# Design review: a minibinder against a putative zinc ribbon protein

The starting design is a helical minibinder of 93 residues, modelled against a putative zinc ribbon domain-containing protein from Bacillota. Its fourth helix supplies most of the interface, with support from helices 1 and 3. All structures and binding outcomes here are computed predictions, not laboratory measurements.

Target sequence: MIKMAEVPMCQSCGLPFNEEHAHFIATEPDGSKSIYCTNCYKDGKFIAPDLSVEEMIEMIVPILGRAIGEEEARKEMTTLLPTLKRWKKA

Starting binder sequence: MLELVREIKRTMRKILRVAAEKKERGESAKESEEVRRLLREAVRVAEKYGNPKFAEAFRDLLETKSDDGSFRFEVAPLSYGFDLLEQRLEAAQ

Along helix 4, binder F73, A76, P77, Y80 and L84 cover a largely hydrophobic surface that includes target L15, M59, I63, L64 and I68. Salt bridges join binder R13 to target E20, binder D60 to target R66, and binder R88 to target E72. Every mutation below is in the binder, and each candidate is compared with the working design, the best one so far.

## 1. R13L

Binder R13, on helix 1, lies against target E20 and forms a salt bridge with it. Replacing it with leucine brings a large predicted loss, and the starting design stays. Leucine still touches the glutamate but cannot balance its charge, a likely cause. Binder R72 also loses its backbone hydrogen bond to target N39.

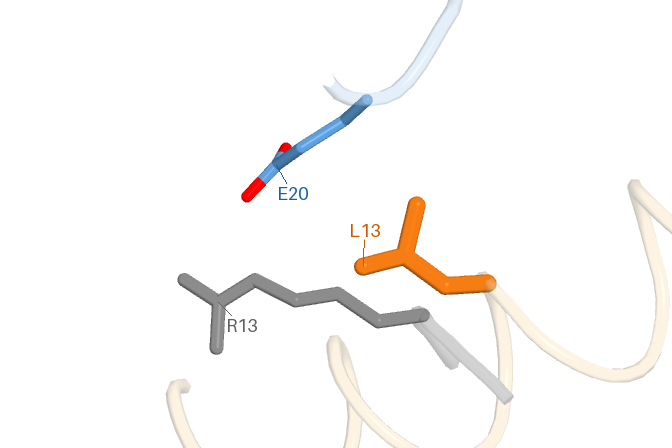
R13L beside target E20, with the old side chain in gray, the new one in orange and the target in blue. Only one of the repeated predictions is pictured each time, with dashes for its possible hydrogen bonds; the text follows the consensus of the predictions, so the two can differ.

## 2. A57W and G81I

Binder A57 on helix 3 rests against target R66, while G81 on helix 4 grazes target L64, A67 and I68. With tryptophan and isoleucine in their places, the candidate is predicted to bind far worse and is dropped. It has no reliable placement on the target, so its contacts are unknown. Crowding is plausible, but either mutation could be responsible.

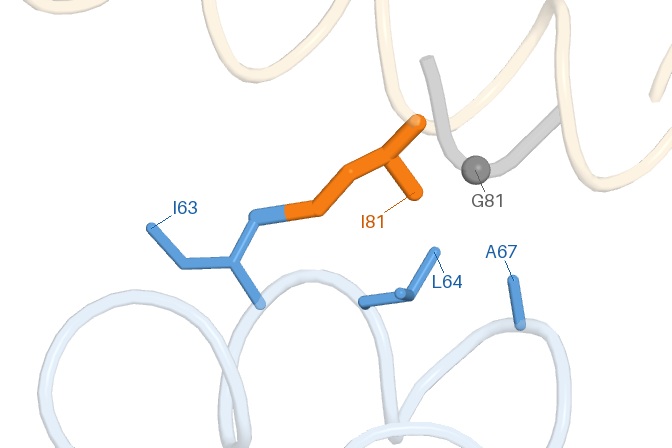
G81I with target I63, L64 and A67.

## 3. E74A and D83N

These mutations remove two negative charges from helix 4. Binder E74 contacts target I63, and D83 hydrogen-bonds to target N18 while lying near the acidic target E20. Predicted affinity increases, and both mutations enter the working design.

Binder A74 and N83 touch the target only lightly, while binder S79 now packs against target H21. The gain may come from easing repulsion with target E20, from removing a charge beside hydrophobic target I63, or from both.

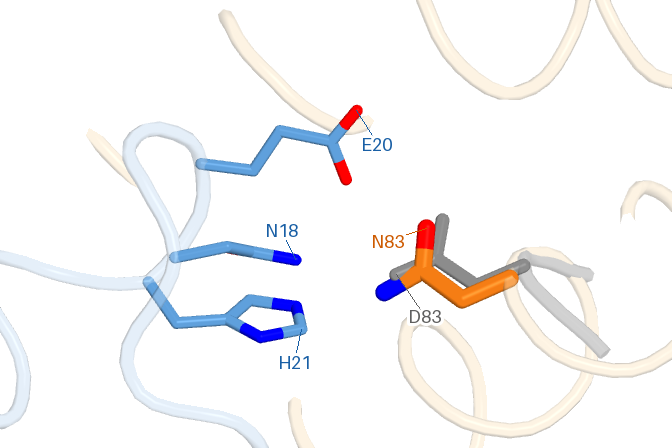
D83N near target N18, E20 and H21.

## 4. A19M and K23H

On helix 1, binder A19 has no consistent partner, and K23 sits near another positive charge, target K42. The modelled interface improves with methionine and histidine, and both are carried forward.

Binder M19 brushes target H23 and F24, binder H23 brushes target T38, and binder L16 gains packing against target E20 and H23. Binder K9 loses a salt bridge to target E20, and Y80 loses contact with target G14. Added nonpolar surface or reduced repulsion could explain the gain, but this candidate cannot separate them.

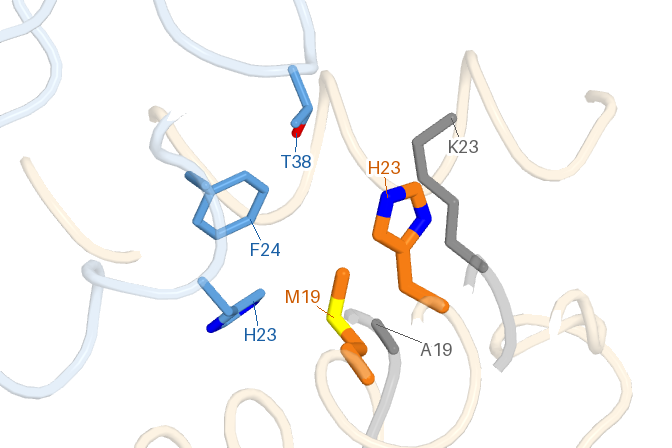
A19M and K23H alongside target H23, F24 and T38.

## 5. D60Y and S79Y

Tyrosines replace binder D60, the helix 3 salt-bridge partner of target R66, and S79, which hydrogen-bonds to target H21 from helix 4. The pair is predicted to diminish binding sharply and is set aside.

Binder Y60 lies against target R66 without pairing its charge. Y79 keeps the hydrogen bond and reaches target L15, but binder L16 and A20 lose their packing against target H23. The missing salt bridge and the extra bulk at position 79 are both possible causes.

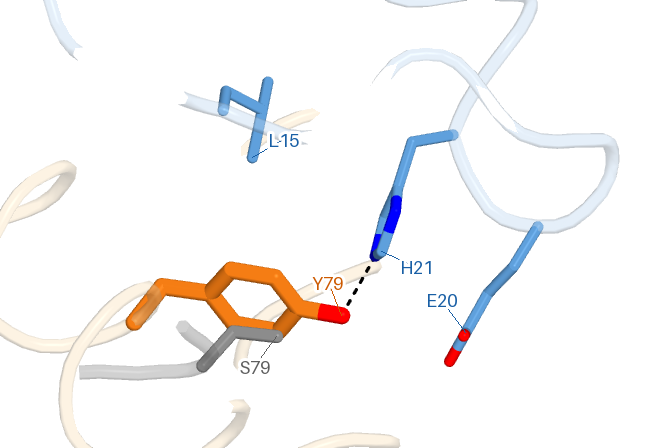
S79Y with target L15, E20 and H21.

## 6. A74I and R88D

On helix 4, binder A74 only skims target I63, whereas R88 forms salt bridges with target E72 and E76. Predicted affinity decreases steeply with isoleucine and aspartate, so neither is kept. I74 packs against target I63, but D88 finds no stable partner. Placing an acid near the target's glutamates is the likelier cause, though it is not tested alone.

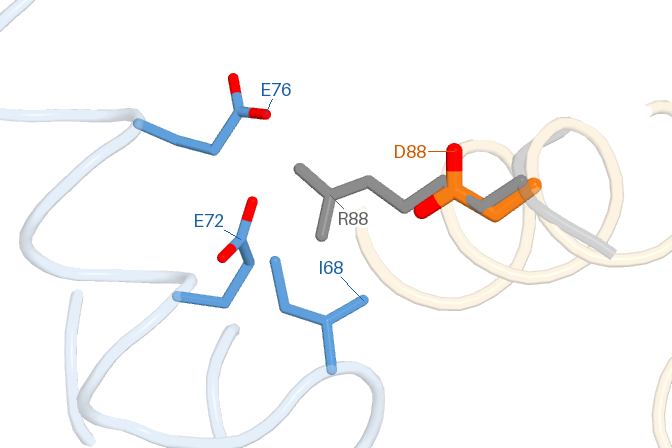
R88D near target I68, E72 and E76.

## 7. P77M

Binder P77 lies within helix 4 and touches target I63. With methionine here, the candidate is predicted to bind better and becomes the working design.

Binder M77 reaches target C13, L15 and I60 as well as I63, suggesting that its long, flexible side chain fills hydrophobic space that proline leaves open. Binder F73 gains contact with target I60, and binder M19 settles against target F24, although Y80 loses its hydrogen bond to target E76.

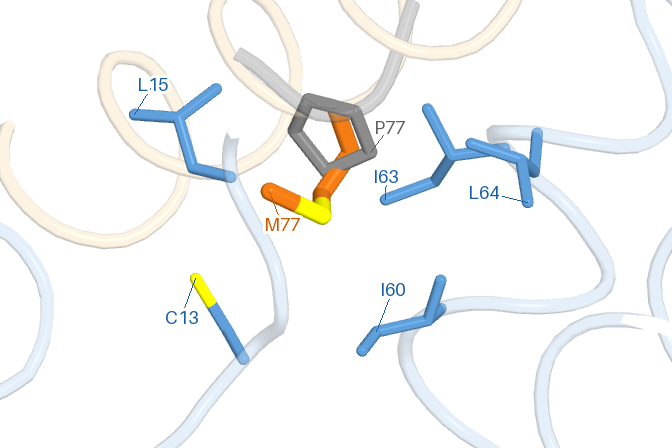
P77M among target C13, L15, I60, I63 and L64.

## 8. E56K

Binder E56 on helix 3 makes only glancing contact with target R66. Reversing its charge leaves predicted affinity about the same, and the working design stands. The lysine sits near the like-charged arginine, but the position is probably too peripheral for that to matter.

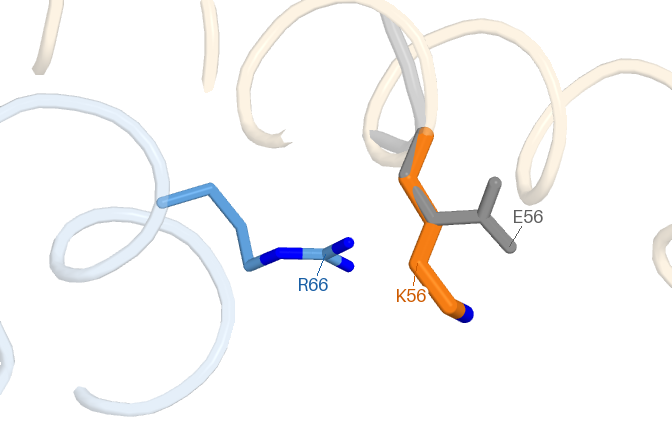
E56K beside target R66.

## 9. H23K

This mutation restores the original lysine in place of binder H23, which lightly touches target T38. There is no clear predicted gain or loss, so histidine stays. The lysine packs against target T38. This neutral reversal suggests that A19M mattered more in candidate 4, although the background now also includes P77M.

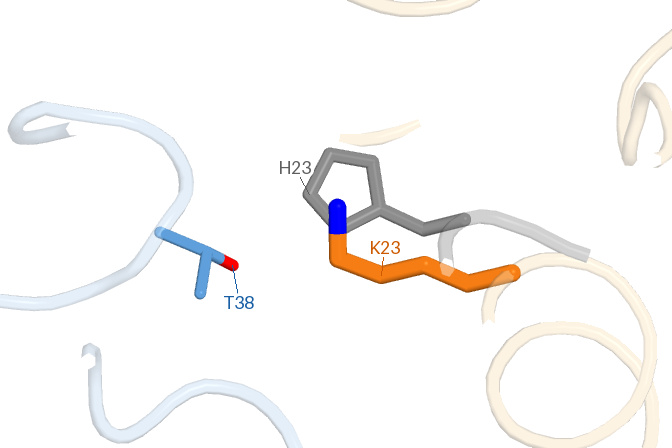
Binder H23K beside target T38.

## 10. E56A

Alanine replaces binder E56, at the fringe of target R66. The candidate is predicted to bind about as well and is not adopted. A56 keeps a similarly faint contact. With acidic, basic and small neutral residues all performing alike, this side chain appears to contribute little.

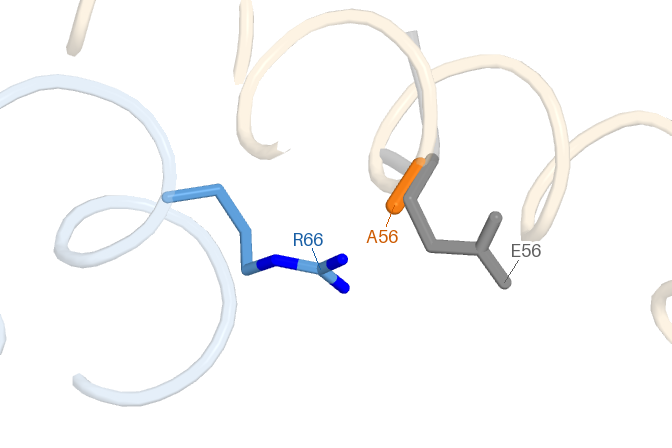
E56A next to target R66.

## 11. L16P

Binder L16 on helix 1 leans on target F24. Proline makes little difference to predicted binding, and leucine is retained. P16 still meets target F24, and the salt bridge to target E20 passes from binder R13 to binder K9. That exchange may help compensate for a residue that usually strains a helix.

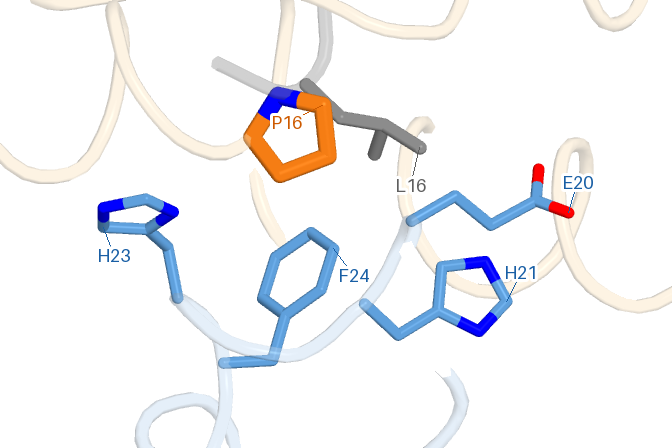
L16P with target E20, H21, H23 and F24.

## 12. L16R and M77L

Arginine replaces binder L16, which contacts target F24, and leucine replaces binder M77, which spans target C13, L15, I60 and I63. The modelled interface deteriorates, and both mutations are discarded.

R16 gains a salt bridge to target E20, but L77 reaches only target I60 and I63. Binder M19 and A20 also lose their packing against the target. Leucine's shorter reach may be to blame, as may the disturbance along helix 1.

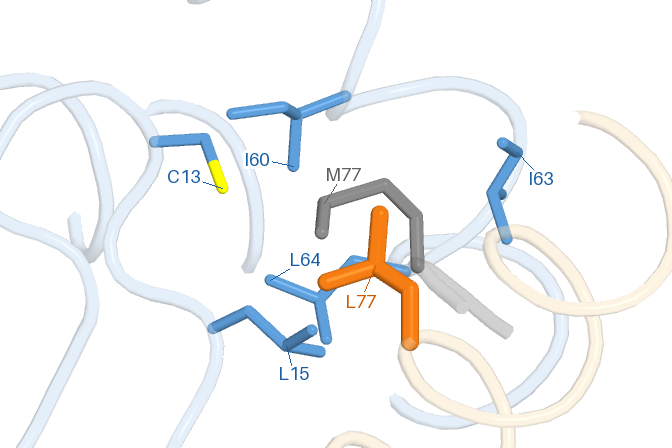
Binder M77L among target C13, L15, I60, I63 and L64.

## 13. A57V and D60E

Both helix 3 residues meet target R66, binder A57 through packing and D60 through a salt bridge. Enlarging them to valine and glutamate leaves predicted affinity level, so the working design is unchanged. Both interactions survive, which probably explains the tolerance, even though binder F54 loses contact with target A67.

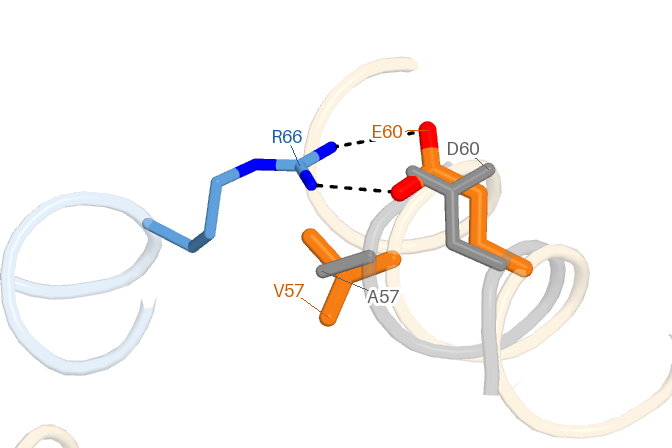
A57V and D60E around target R66.

## 14. N83Y

In the working design, binder N83 on helix 4 now hydrogen-bonds to target N18 and E20. Tyrosine is predicted neither to boost nor to diminish binding and is not kept. Its ring lies against target P16, while binder Y80 gains a hydrogen bond to the backbone of target G14. These contacts may offset the lost polar ones.

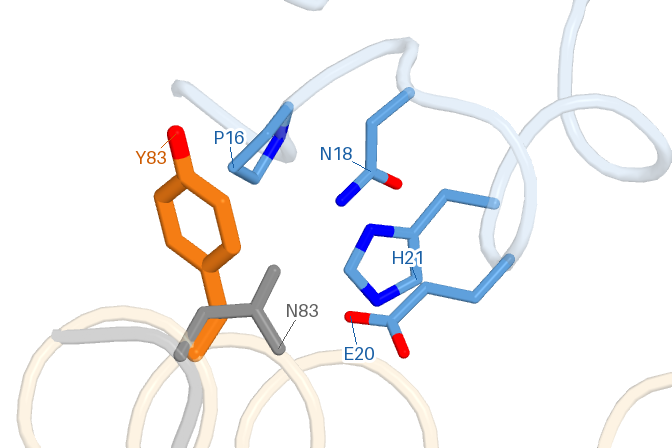
N83Y near target P16, N18, E20 and H21.

## 15. E33K and A74M

Binder E33 on helix 2 has no lasting contact with the target, and A74 just reaches target I63. With lysine and methionine, predicted binding holds steady, and neither is carried forward. K33 remains unengaged, while M74 packs against target I63. Extra contact there seems to add little.

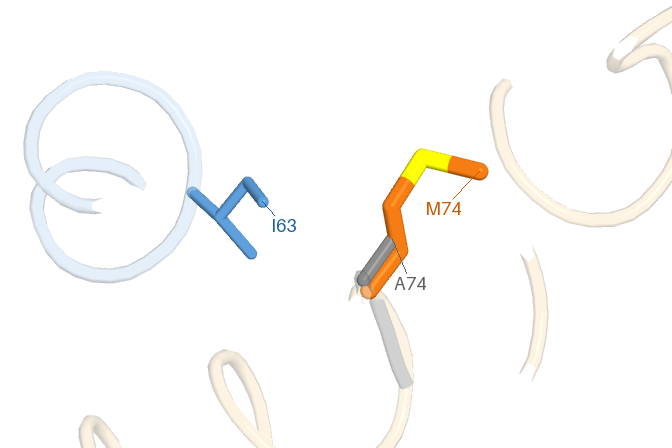
A74M beside target I63.

## 16. Y80F and R88M

On helix 4, binder Y80 nestles among target G14, L15, P16, L64 and M77, while R88 pairs with target E72 and E76. Phenylalanine and methionine give comparable predicted affinity, and the working design remains.

F80 keeps the same neighbours, so the ring probably matters more than the hydroxyl. M88 lies across target I68, E72 and E76, suggesting that packing can stand in for these salt bridges.

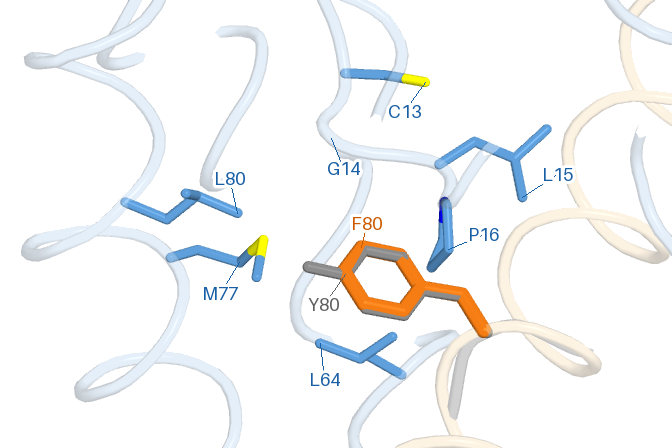
Y80F among target residues including G14, L15, P16, L64 and M77.

## 17. L78R and R88P

Binder L78 on helix 4 sits at the edge of target I63 and R66, and R88 bridges to target E72 and E76. Substituting arginine and proline produces a large predicted loss, and the candidate is dropped.

R78 packs more closely but brings positive charge next to target R66. P88 has no stable contact and may distort the helix. Repulsion, lost contacts and backbone strain could all contribute.

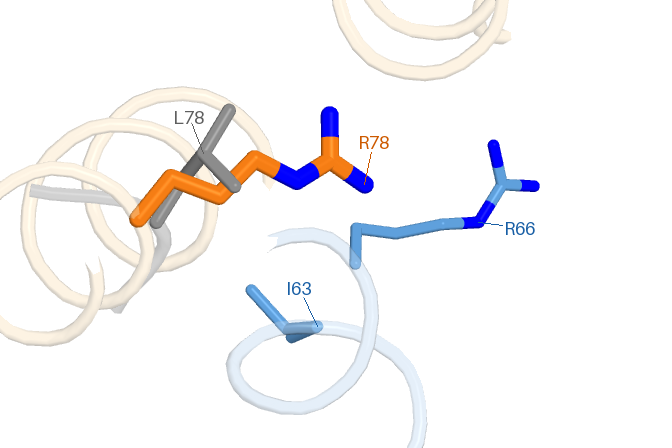
L78R near target I63 and R66.

## 18. K53M and A74L

Binder K53 on helix 3 grazes target R66, as binder A74 does target I63. The modelled interface is about as good with methionine and leucine, and neither is adopted. M53 remains marginal. Binder L74 and L78 pack against target I63 while F73 loses that contact, so the packing may simply be redistributed.

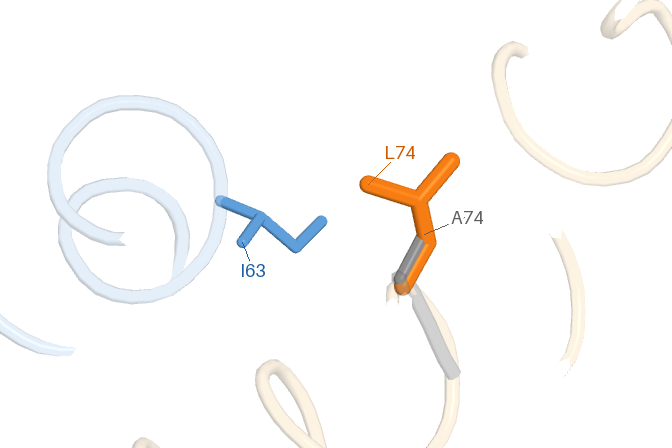
A74L next to target I63.

## 19. L78W and L85W

Tryptophans replace two helix 4 leucines: binder L78, lightly touching target I63 and R66, and L85, resting on target I68. The candidate is predicted to bind far worse and is not kept.

Both rings pack against the target, and W78 and W85 hydrogen-bond to the backbone of target I63 and A67, respectively. However, binder L16 loses target F24, F73 loses target M59, and R72 loses its hydrogen bond to target N39. The bulk of either ring may shift how the binder sits.

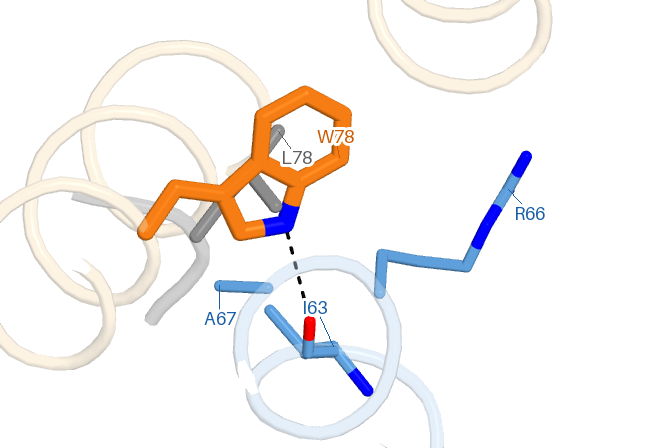
L78W with target I63, R66 and A67.

## The final design

The best design overall is candidate 7, which carries A19M, K23H, E74A, P77M and D83N. It is predicted to bind far better than the starting design.

Final binder sequence: MLELVREIKRTMRKILRVMAEKHERGESAKESEEVRRLLREAVRVAEKYGNPKFAEAFRDLLETKSDDGSFRFAVAMLSYGFNLLEQRLEAAQ

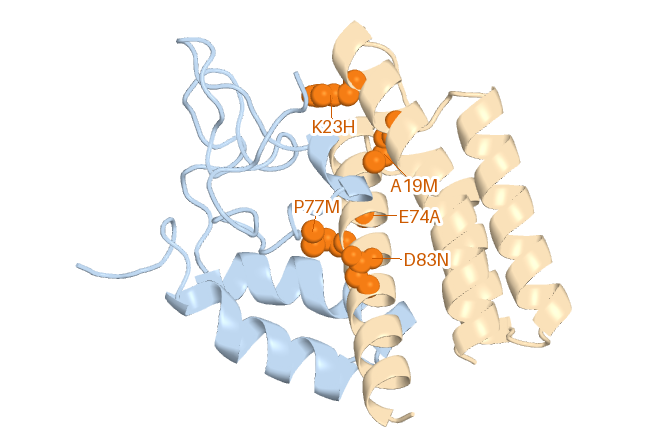
The final complex, with the target in pale blue, the binder in pale orange and the side chains changed from the start as orange spheres.

## What this target wants from a binder

The predictions favor a hydrophobic face on helix 4, with methionine at binder position 77 reaching target C13, L15, I60 and I63, and an aromatic ring at position 80. Binder F73, A76, L84 and L85 extend this face, though none is tested alone. On helix 1, methionine at position 19 appears useful against target F24.

Around that core, the models favor complementary charges: arginine at binder position 13 for target E20, and an acid at position 60 for target R66. Position 88 seems to need a long side chain, arginine or methionine, that reaches target E72 and E76. Uncharged residues at binder positions 74 and 83 are favored over the original pair of acids, with no evident benefit from greater size. Binder positions 33, 53 and 56 tolerate the changes tried.

The predictions argue against replacing binder R13 with leucine. They also warn against aspartate or proline at 88, and against the bulky pairs tried at 57 and 81, 60 and 79, and 78 and 85. Arginine at 78 and the combination of L16R with M77L are similarly suspect. Apart from R13L, these warnings come from paired mutations, so each residue's share of the predicted loss remains uncertain.